A binder for this site on a bacterial DUF721 domain-containing protein faced two kinds of chemistry at once. The target's helices presented leucines and methionines, which tend to favor burial against other nonpolar groups, among lysines and arginines, which need water or a polar partner. The problem was to cover the greasy patches without stranding the charges beside them.

Target sequence: MLRKAKLKKLKPLGNFLPDVLHKMGLAERLIEQKAVMLWSKAVGKEIRKQTVANRIEKGVLFVAVSNPVWMNELTYLKSKIIKQLNDLIGAKVVKDIKFYLK

Starting design, an 88-residue minibinder: QSIAAIIYEYIYELLYENPALYRRLRRRMRRNNLPPPIPEIDPLELLRILIQIILDKEDEEDEDDAFEVDEEDKEILFQFLVLYRALV

Predicted starting complex, target first:
Amino acid sequence: MLRKAKLKKLKPLGNFLPDVLHKMGLAERLIEQKAVMLWSKAVGKEIRKQTVANRIEKGVLFVAVSNPVWMNELTYLKSKIIKQLNDLIGAKVVKDIKFYLK
Amino acid sequence: QSIAAIIYEYIYELLYENPALYRRLRRRMRRNNLPPPIPEIDPLELLRILIQIILDKEDEEDEDDAFEVDEEDKEILFQFLVLYRALV
Repeated sequence: MLRKAKLKKLKPLGNFLPDVLHKMGLAERLIEQKAVMLWSKAVGKEIRKQTVANRIEKGVLFVAVSNPVWMNELTYLKSKIIKQLNDLIGAKVVKDIKFYLK
Repeated sequence: QSIAAIIYEYIYELLYENPALYRRLRRRMRRNNLPPPIPEIDPLELLRILIQIILDKEDEEDEDDAFEVDEEDKEILFQFLVLYRALV
């Protein structure tokens, strides 16, 4: 069952939230959170099963890797992944990726 | 009205509009041993899981359990995640 009137009342949240985030100084945090969570989309299904992006600090995305076999391949793909990720974010946020074994 | 209550209300309406998204959420919750009632899940974890389900689905061509979440709703979920994290 679709509740058009109720959902329509909730849509203005999209206009209100950016102002709240801006006033709280969280605009950069939003972009950083997108970098972390868009990792899975940037690398595709196979790689995301073996990896977890944890955080970004000063443009460096930290990615845990569960299988050492993937370390060499991911390092080779690093620059391509950075480009894909920044394209998805819509800004040049990610400067480097640090892979580590978990 | 608390920020957590606002987040839950928005998510309930989104899930009501997207039954397939709700079913995927329930499956992900069971795999992670999370409690079945949504109000018992910390909003930060709920938002993370929900966003991840939406992002993963965009890369898949699973036609049996299709759902659509527009770009505005995805943006609102990211905004809630960042806001909630900053407040707690």

All structures and effects on binding described here came from computational prediction, and none was measured in a laboratory. The starting design met the target mainly through helices 1, 3 and 4, and it served as the running best until a variant surpassed it.

Trial 1 placed Y16I on the binder, and predicted binding was flat against the running best. In helix 1, the tyrosine had rested against target M1 and R3, whereas the smaller isoleucine reached only R3. The contact with the very tip of the target chain therefore seemed dispensable. The edit was not kept.

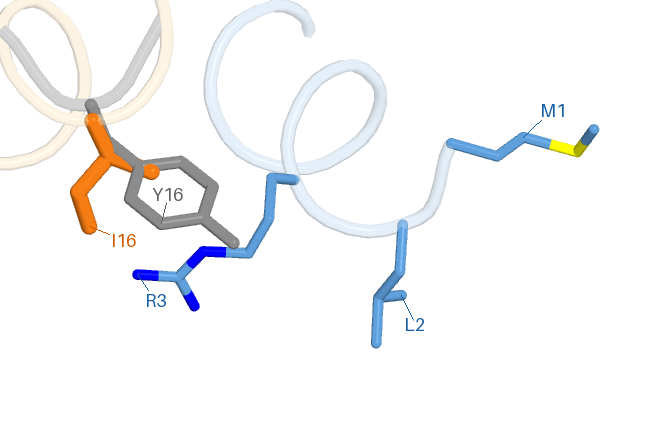
Y16I is shown near target M1, L2 and R3, with the old side chain in gray, the new one in orange and target residues in blue. Throughout, dashed lines are the polar contacts of just the one model drawn; the description keeps to bonds found in a majority of the models.

What F78Y did in trial 2, basically, was leave modelled binding as it was. This helix 4 ring lay against target K34 and M37 both before and after the edit. Tyrosine preserves the flat aromatic face of phenylalanine, and its added hydroxyl found no new partner, which probably explains the tie. F78 stayed.

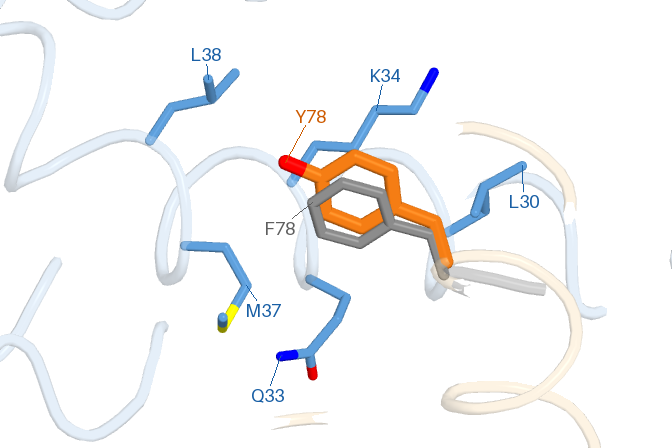
F78Y is shown with target L30, Q33, K34, M37 and L38.

In trial 3, the interaction made by the E13Q+E17L+E75Q variant lost predicted strength against the running best. In helix 1, position 13 gave up its salt bridge to target K6 but still touched L10, while position 17 kept target L7 and lost L2. In helix 4, the salt bridge from position 75 to target K34 became a hydrogen bond. Removing three negative charges opposite a basic surface plausibly caused the loss, though no single edit could be blamed. All were discarded.

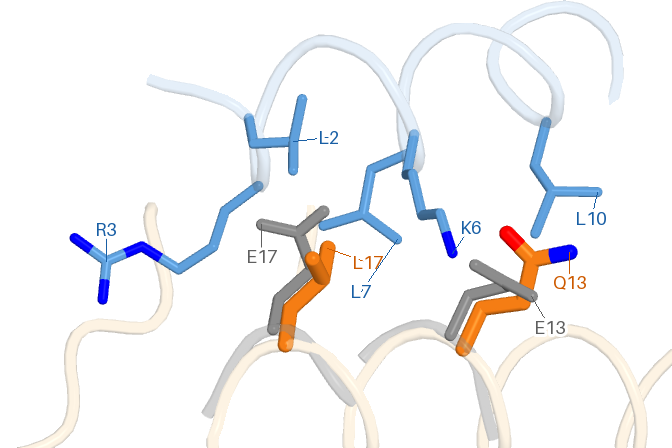
E17L and E13Q are shown with target L2, R3, K6, L7 and L10.

Trial 4 examined D56N, and computed binding to the target was enhanced by it. The helix 3 aspartate had formed a salt bridge with target R48. Asparagine still lay against that arginine, but now hydrogen-bonded to both it and target S40. Nearby, binder Q52 gained packing on target M37 and a hydrogen bond to its backbone, and binder D59 reached target K45. An amide can donate as well as accept hydrogen bonds, which may have suited this spot better than a charge. The variant became the running best.

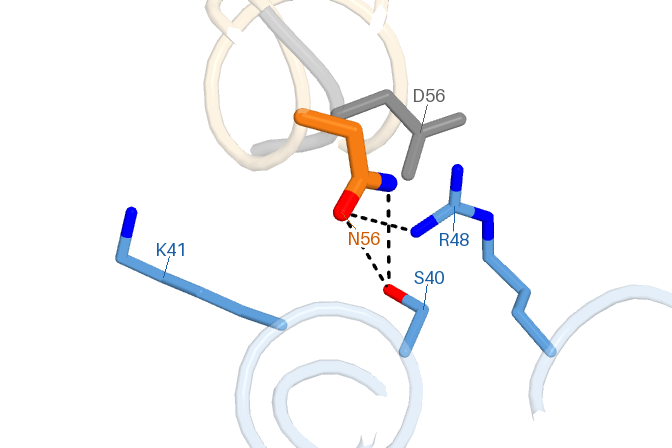
D56N is shown with target S40, K41 and R48.

Predicted affinity after K57A, in trial 5, stood level with that of the running best. Neither the lysine nor the alanine at this helix 3 position held a lasting contact with the target. Binder Q52 and D59 lost some packing, apparently at little cost. K57 was retained.

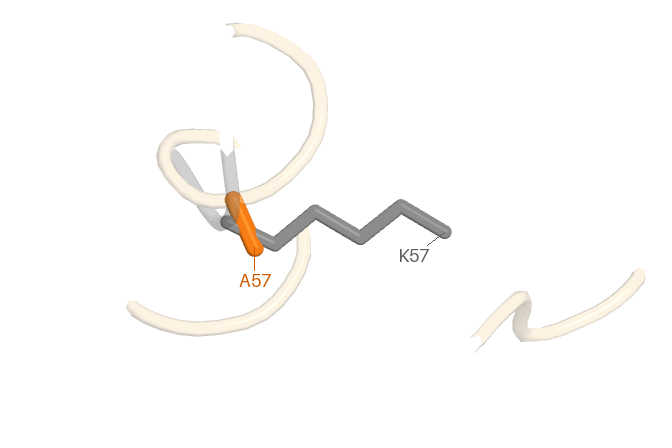
K57A is shown, with no target residue close enough to be drawn.

The outcome of Y10P+E13T+L55A in trial 6 was a large loss in predicted engagement of the target. In the running best, binder Y10 and E13 had covered target L10, E13 had paired with target R3 and K6, and binder L55 had lain against target M37 and L38. The variant could not be placed on the target with confidence, so its contacts were unknown. Proline may have disrupted helix 1, and the shorter threonine and alanine may have lost reach, but these effects could not be separated. The set was dropped.

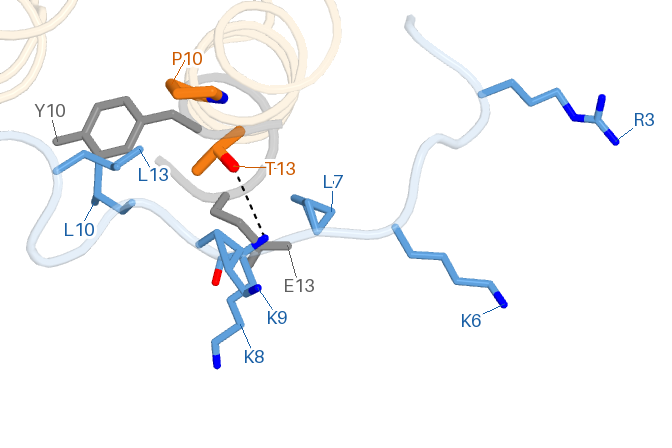
E13T and Y10P are shown with target R3, K6, L7, K8, K9, L10 and L13.

Trial 7 put V82Y on the binder, and predicted binding was sharply down against the running best. The helix 4 valine had nestled among target L26, R29, L30 and Q33. With tyrosine there, no reliable bound arrangement emerged. Since this edit came alone, the loss belonged to it, most likely because a long, rigid ring could not fit a hollow that suited valine. V82 stayed.

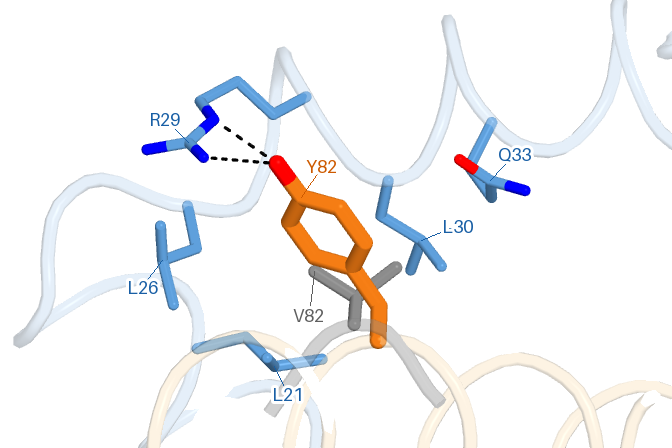
V82Y is shown with target L21, L26, R29, L30 and Q33.

What L55V+D70S+R85E did in trial 8 was boost predicted binding. In helix 3, V55 let go of target M37 but kept its packing on L38 and its backbone hydrogen bond to K41. Loop position 70, which had paired with target K11 in the starting design, had no stable contact immediately before or after this edit. In helix 4, E85 preserved the hydrogen bond to target Q33 and added a salt bridge to R29.

Elsewhere, binder R48 settled against target M37, binder F78 reached target L38, and binder N56 hydrogen-bonded to the backbone of target K41. Replacing a positive charge with a negative one beside a target arginine was an appealing explanation, but the gain could be credited only to the group. All three edits joined D56N in the running best.

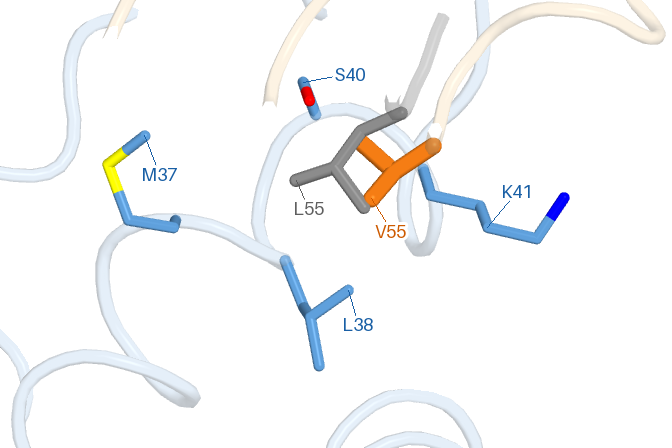
L55V is shown with target M37, L38, S40 and K41.

In trial 9, the interaction made by the Y22K+I38P+I41V variant kept the computed strength of the running best. Binder position 22 in helix 2 and loop positions 38 and 41 made no persistent target contact in either form. Binder E9 picked up packing on target K6 and L10 without a clear benefit. The proline was probably tolerated because it fell in a loop outside the interface. None of these edits was carried forward.

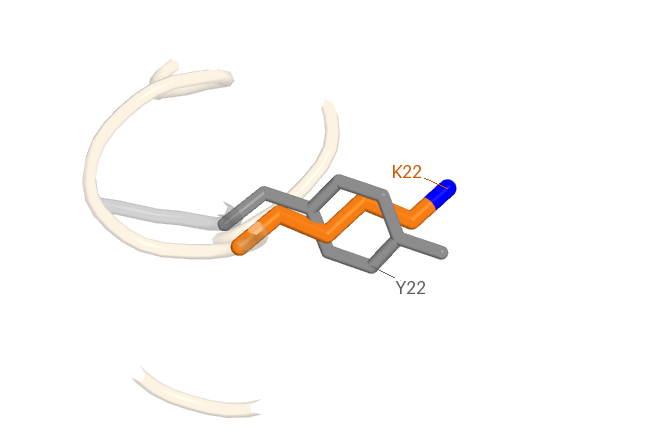
Y22K is shown, with no target residue near enough to be drawn.

Trial 10 examined F78P, and modelled binding to the target was greatly diminished by it. The phenylalanine had spanned target K34, M37 and L38, while the proline variant yielded no trustworthy complex. Proline removes both the broad ring and the backbone NH that a helix uses for hydrogen bonding, so it may have damaged the contact and helix 4 together. It was rejected.

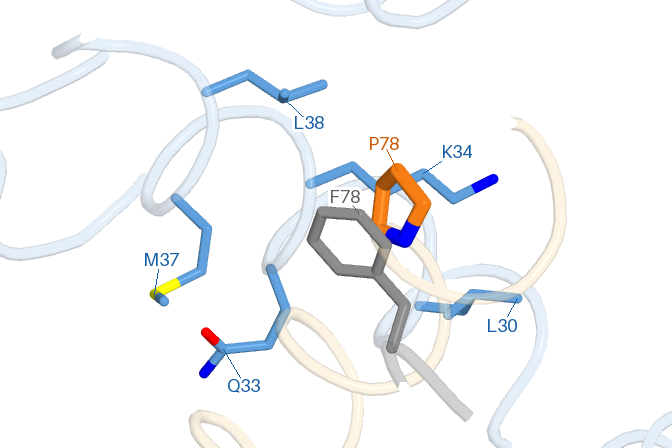
F78P, laid onto the earlier design's pose, is shown with target L30, Q33, K34, M37 and L38.

Expected affinity after V55I, in trial 11, stood level with that of the running best. Like valine, isoleucine touched target L38 and kept the backbone hydrogen bond to K41, although binder F78 slipped off target L38. This helix 3 position seemed to have room for an extra carbon but little use for it. V55 remained.

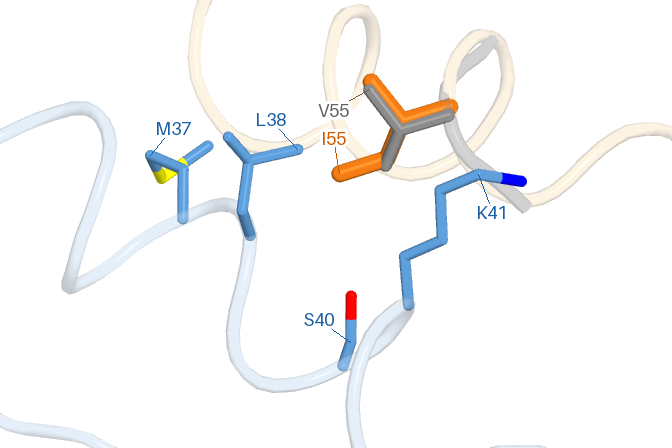
V55I is shown with target M37, L38, S40 and K41.

The outcome of F78L in trial 12 was a loss in predicted engagement of the target. Leucine kept target K34 and M37 and added L30 and Q33, but no longer reached L38. Helix 3 also rearranged its contacts: binder R48 and Q52 left target M37, binder V55 moved onto it, and Q52 turned toward target V52 and N54. Given that tyrosine had been tolerated earlier, an aromatic ring seemed to support the packing around target M37 better than a branched aliphatic chain. F78 was kept.

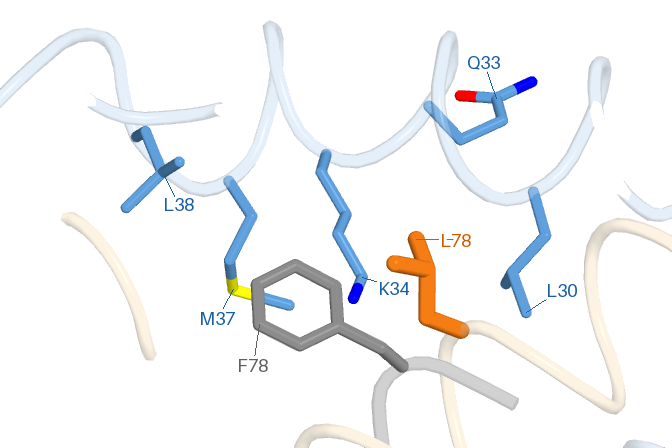
F78L is shown with target L30, Q33, K34, M37 and L38.

Trial 13 brought E13D+E58T+Q79M to the binder, and predicted binding was far down against the running best. The shorter D13 lost the salt bridge to target R3 and only grazed L10. In helix 3, T58 gave up the salt bridge to target K41. In helix 4, M79 touched target L17, P18, L21 and L30, just as glutamine had. The binder also shifted on the target, and its R48 and I51 came away from target M37. The broken charge pairs were plausible causes, but the methionine could not be cleared. The edits were discarded.

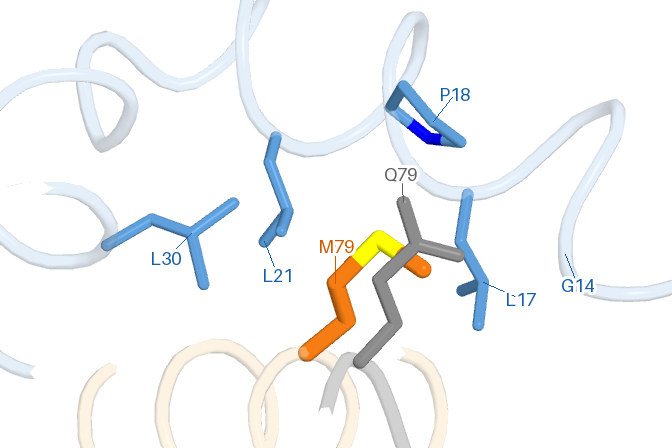
Q79M is shown with target G14, L17, P18, L21 and L30.

What M29L did in trial 14 was leave computed binding unchanged. This exchange of nonpolar side chains in helix 2 made no sustained contact with the target before or after. Binder E13 lost its packing on target L10, with no evident penalty. The edit was not adopted.

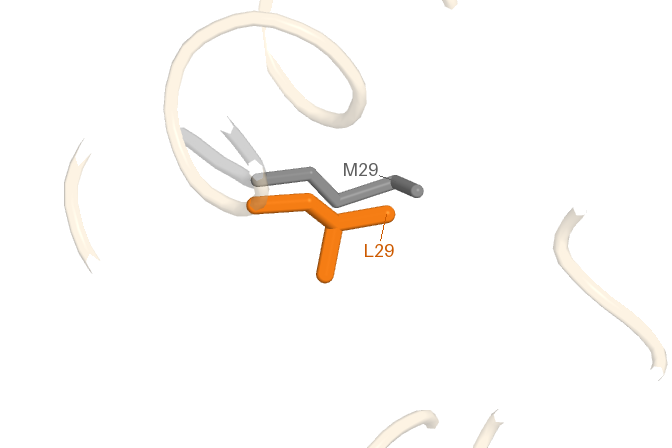
M29L is shown, with no target residue close enough to be drawn.

In trial 15, the interaction made by the Y22K+E58D+F80L variant matched the predicted strength of the running best. Binder position 22 again stayed clear of the target, and D58 preserved the salt bridge to target K41 despite its shorter reach. In helix 4, L80 held target L17 but lost L13, which binder I6 now touched, perhaps in compensation. Binder E13 and I76 also shed some packing. Conserving the charge and the nonpolar character seemed sufficient here, and the running best was unchanged.

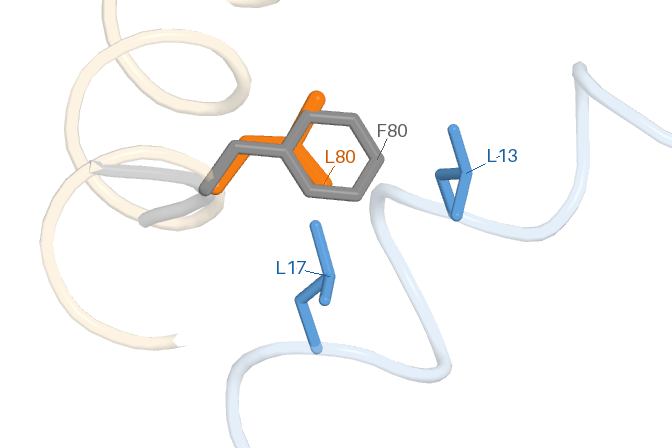
F80L is shown with target L13 and L17.

Trial 16 examined E13N+R48I+V82I, and predicted binding to the target was severely diminished by it. N13 lost the salt bridge to target R3 and merely brushed K6 and L10. Binder position 48, in helix 3, had packed against target M37 as arginine but scarcely reached it as isoleucine, and binder Q52 lost its hydrogen bonds to target M37 and S40. I82 kept the same neighbors as valine. Shortening the side chains at 13 and 48 may have loosened two parts of the interface, although crowding at 82 could not be excluded. The set was rejected.

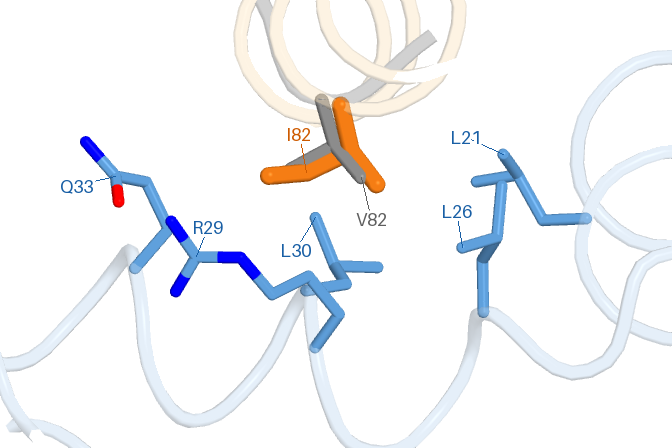
V82I is shown with target L21, L26, R29, L30 and Q33.

Modelled affinity after I11V, in trial 17, stood level with that of the running best. Neither side chain at this helix 1 position engaged the target consistently, so trimming it probably mattered little, even though binder I76 lost touch with target L17. The edit was not kept.

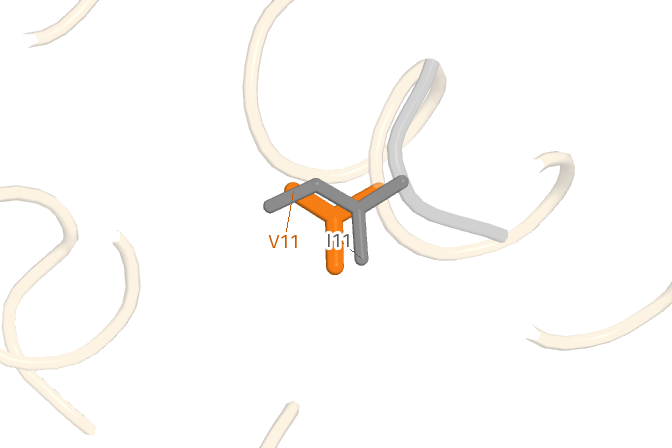
I11V is shown, with no target residue near enough to be drawn.

The best design overall was the one from trial 8, carrying L55V+D56N+D70S+R85E. Its predicted binding was far better than that of the starting design, and its interface was modelled with confidence.

Final design: QSIAAIIYEYIYELLYENPALYRRLRRRMRRNNLPPPIPEIDPLELLRILIQIIVNKEDEEDEDDAFEVSEEDKEILFQFLVLYEALV

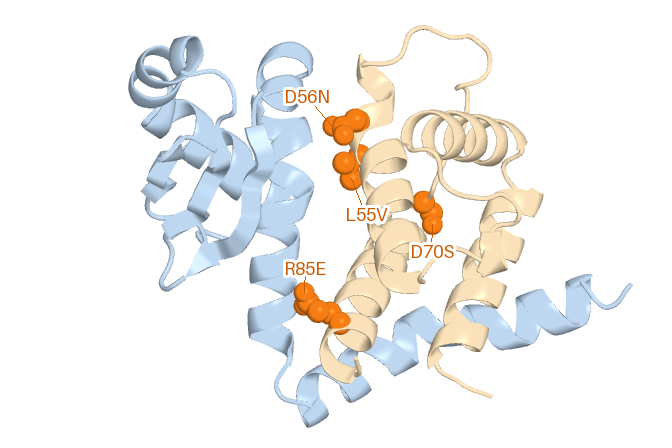
The whole final complex is shown with the target in pale blue, the binder in pale orange and the side chains that differ from the start as orange spheres.

The predictions favored a binder whose helix 4 covered the target's nonpolar surface. They preferred an aromatic ring at binder position 78, against target K34, M37 and L38, and a compact valine at 82, beside target L26 and L30. Binder I76, Q79, F80 and L83 covered the stretch from target L13 to M24, with leucine tolerated at 80 in a combined edit. In helix 3, they favored asparagine at 56, hydrogen-bonding to target S40, K41 and R48, and accepted valine or isoleucine at 55, while binder R48, I51 and Q52 lay against target M37.

Around this packing, the favored design set acids against the target's basic residues: binder E9 with K6, E13 and E17 with R3, E58 with K41, D59 with R48, E75 with K34 and E85 with R29. Aspartate also served at 58. Every variant that replaced binder E13 fared worse, though always alongside other edits, and D56N showed that a well-placed amide could outdo a salt bridge. The predictions argued against tyrosine at 82, against leucine or proline at 78 and, less directly, against proline in helix 1 or removing several acids at once. Edits confined to positions away from the interface brought no predicted gain.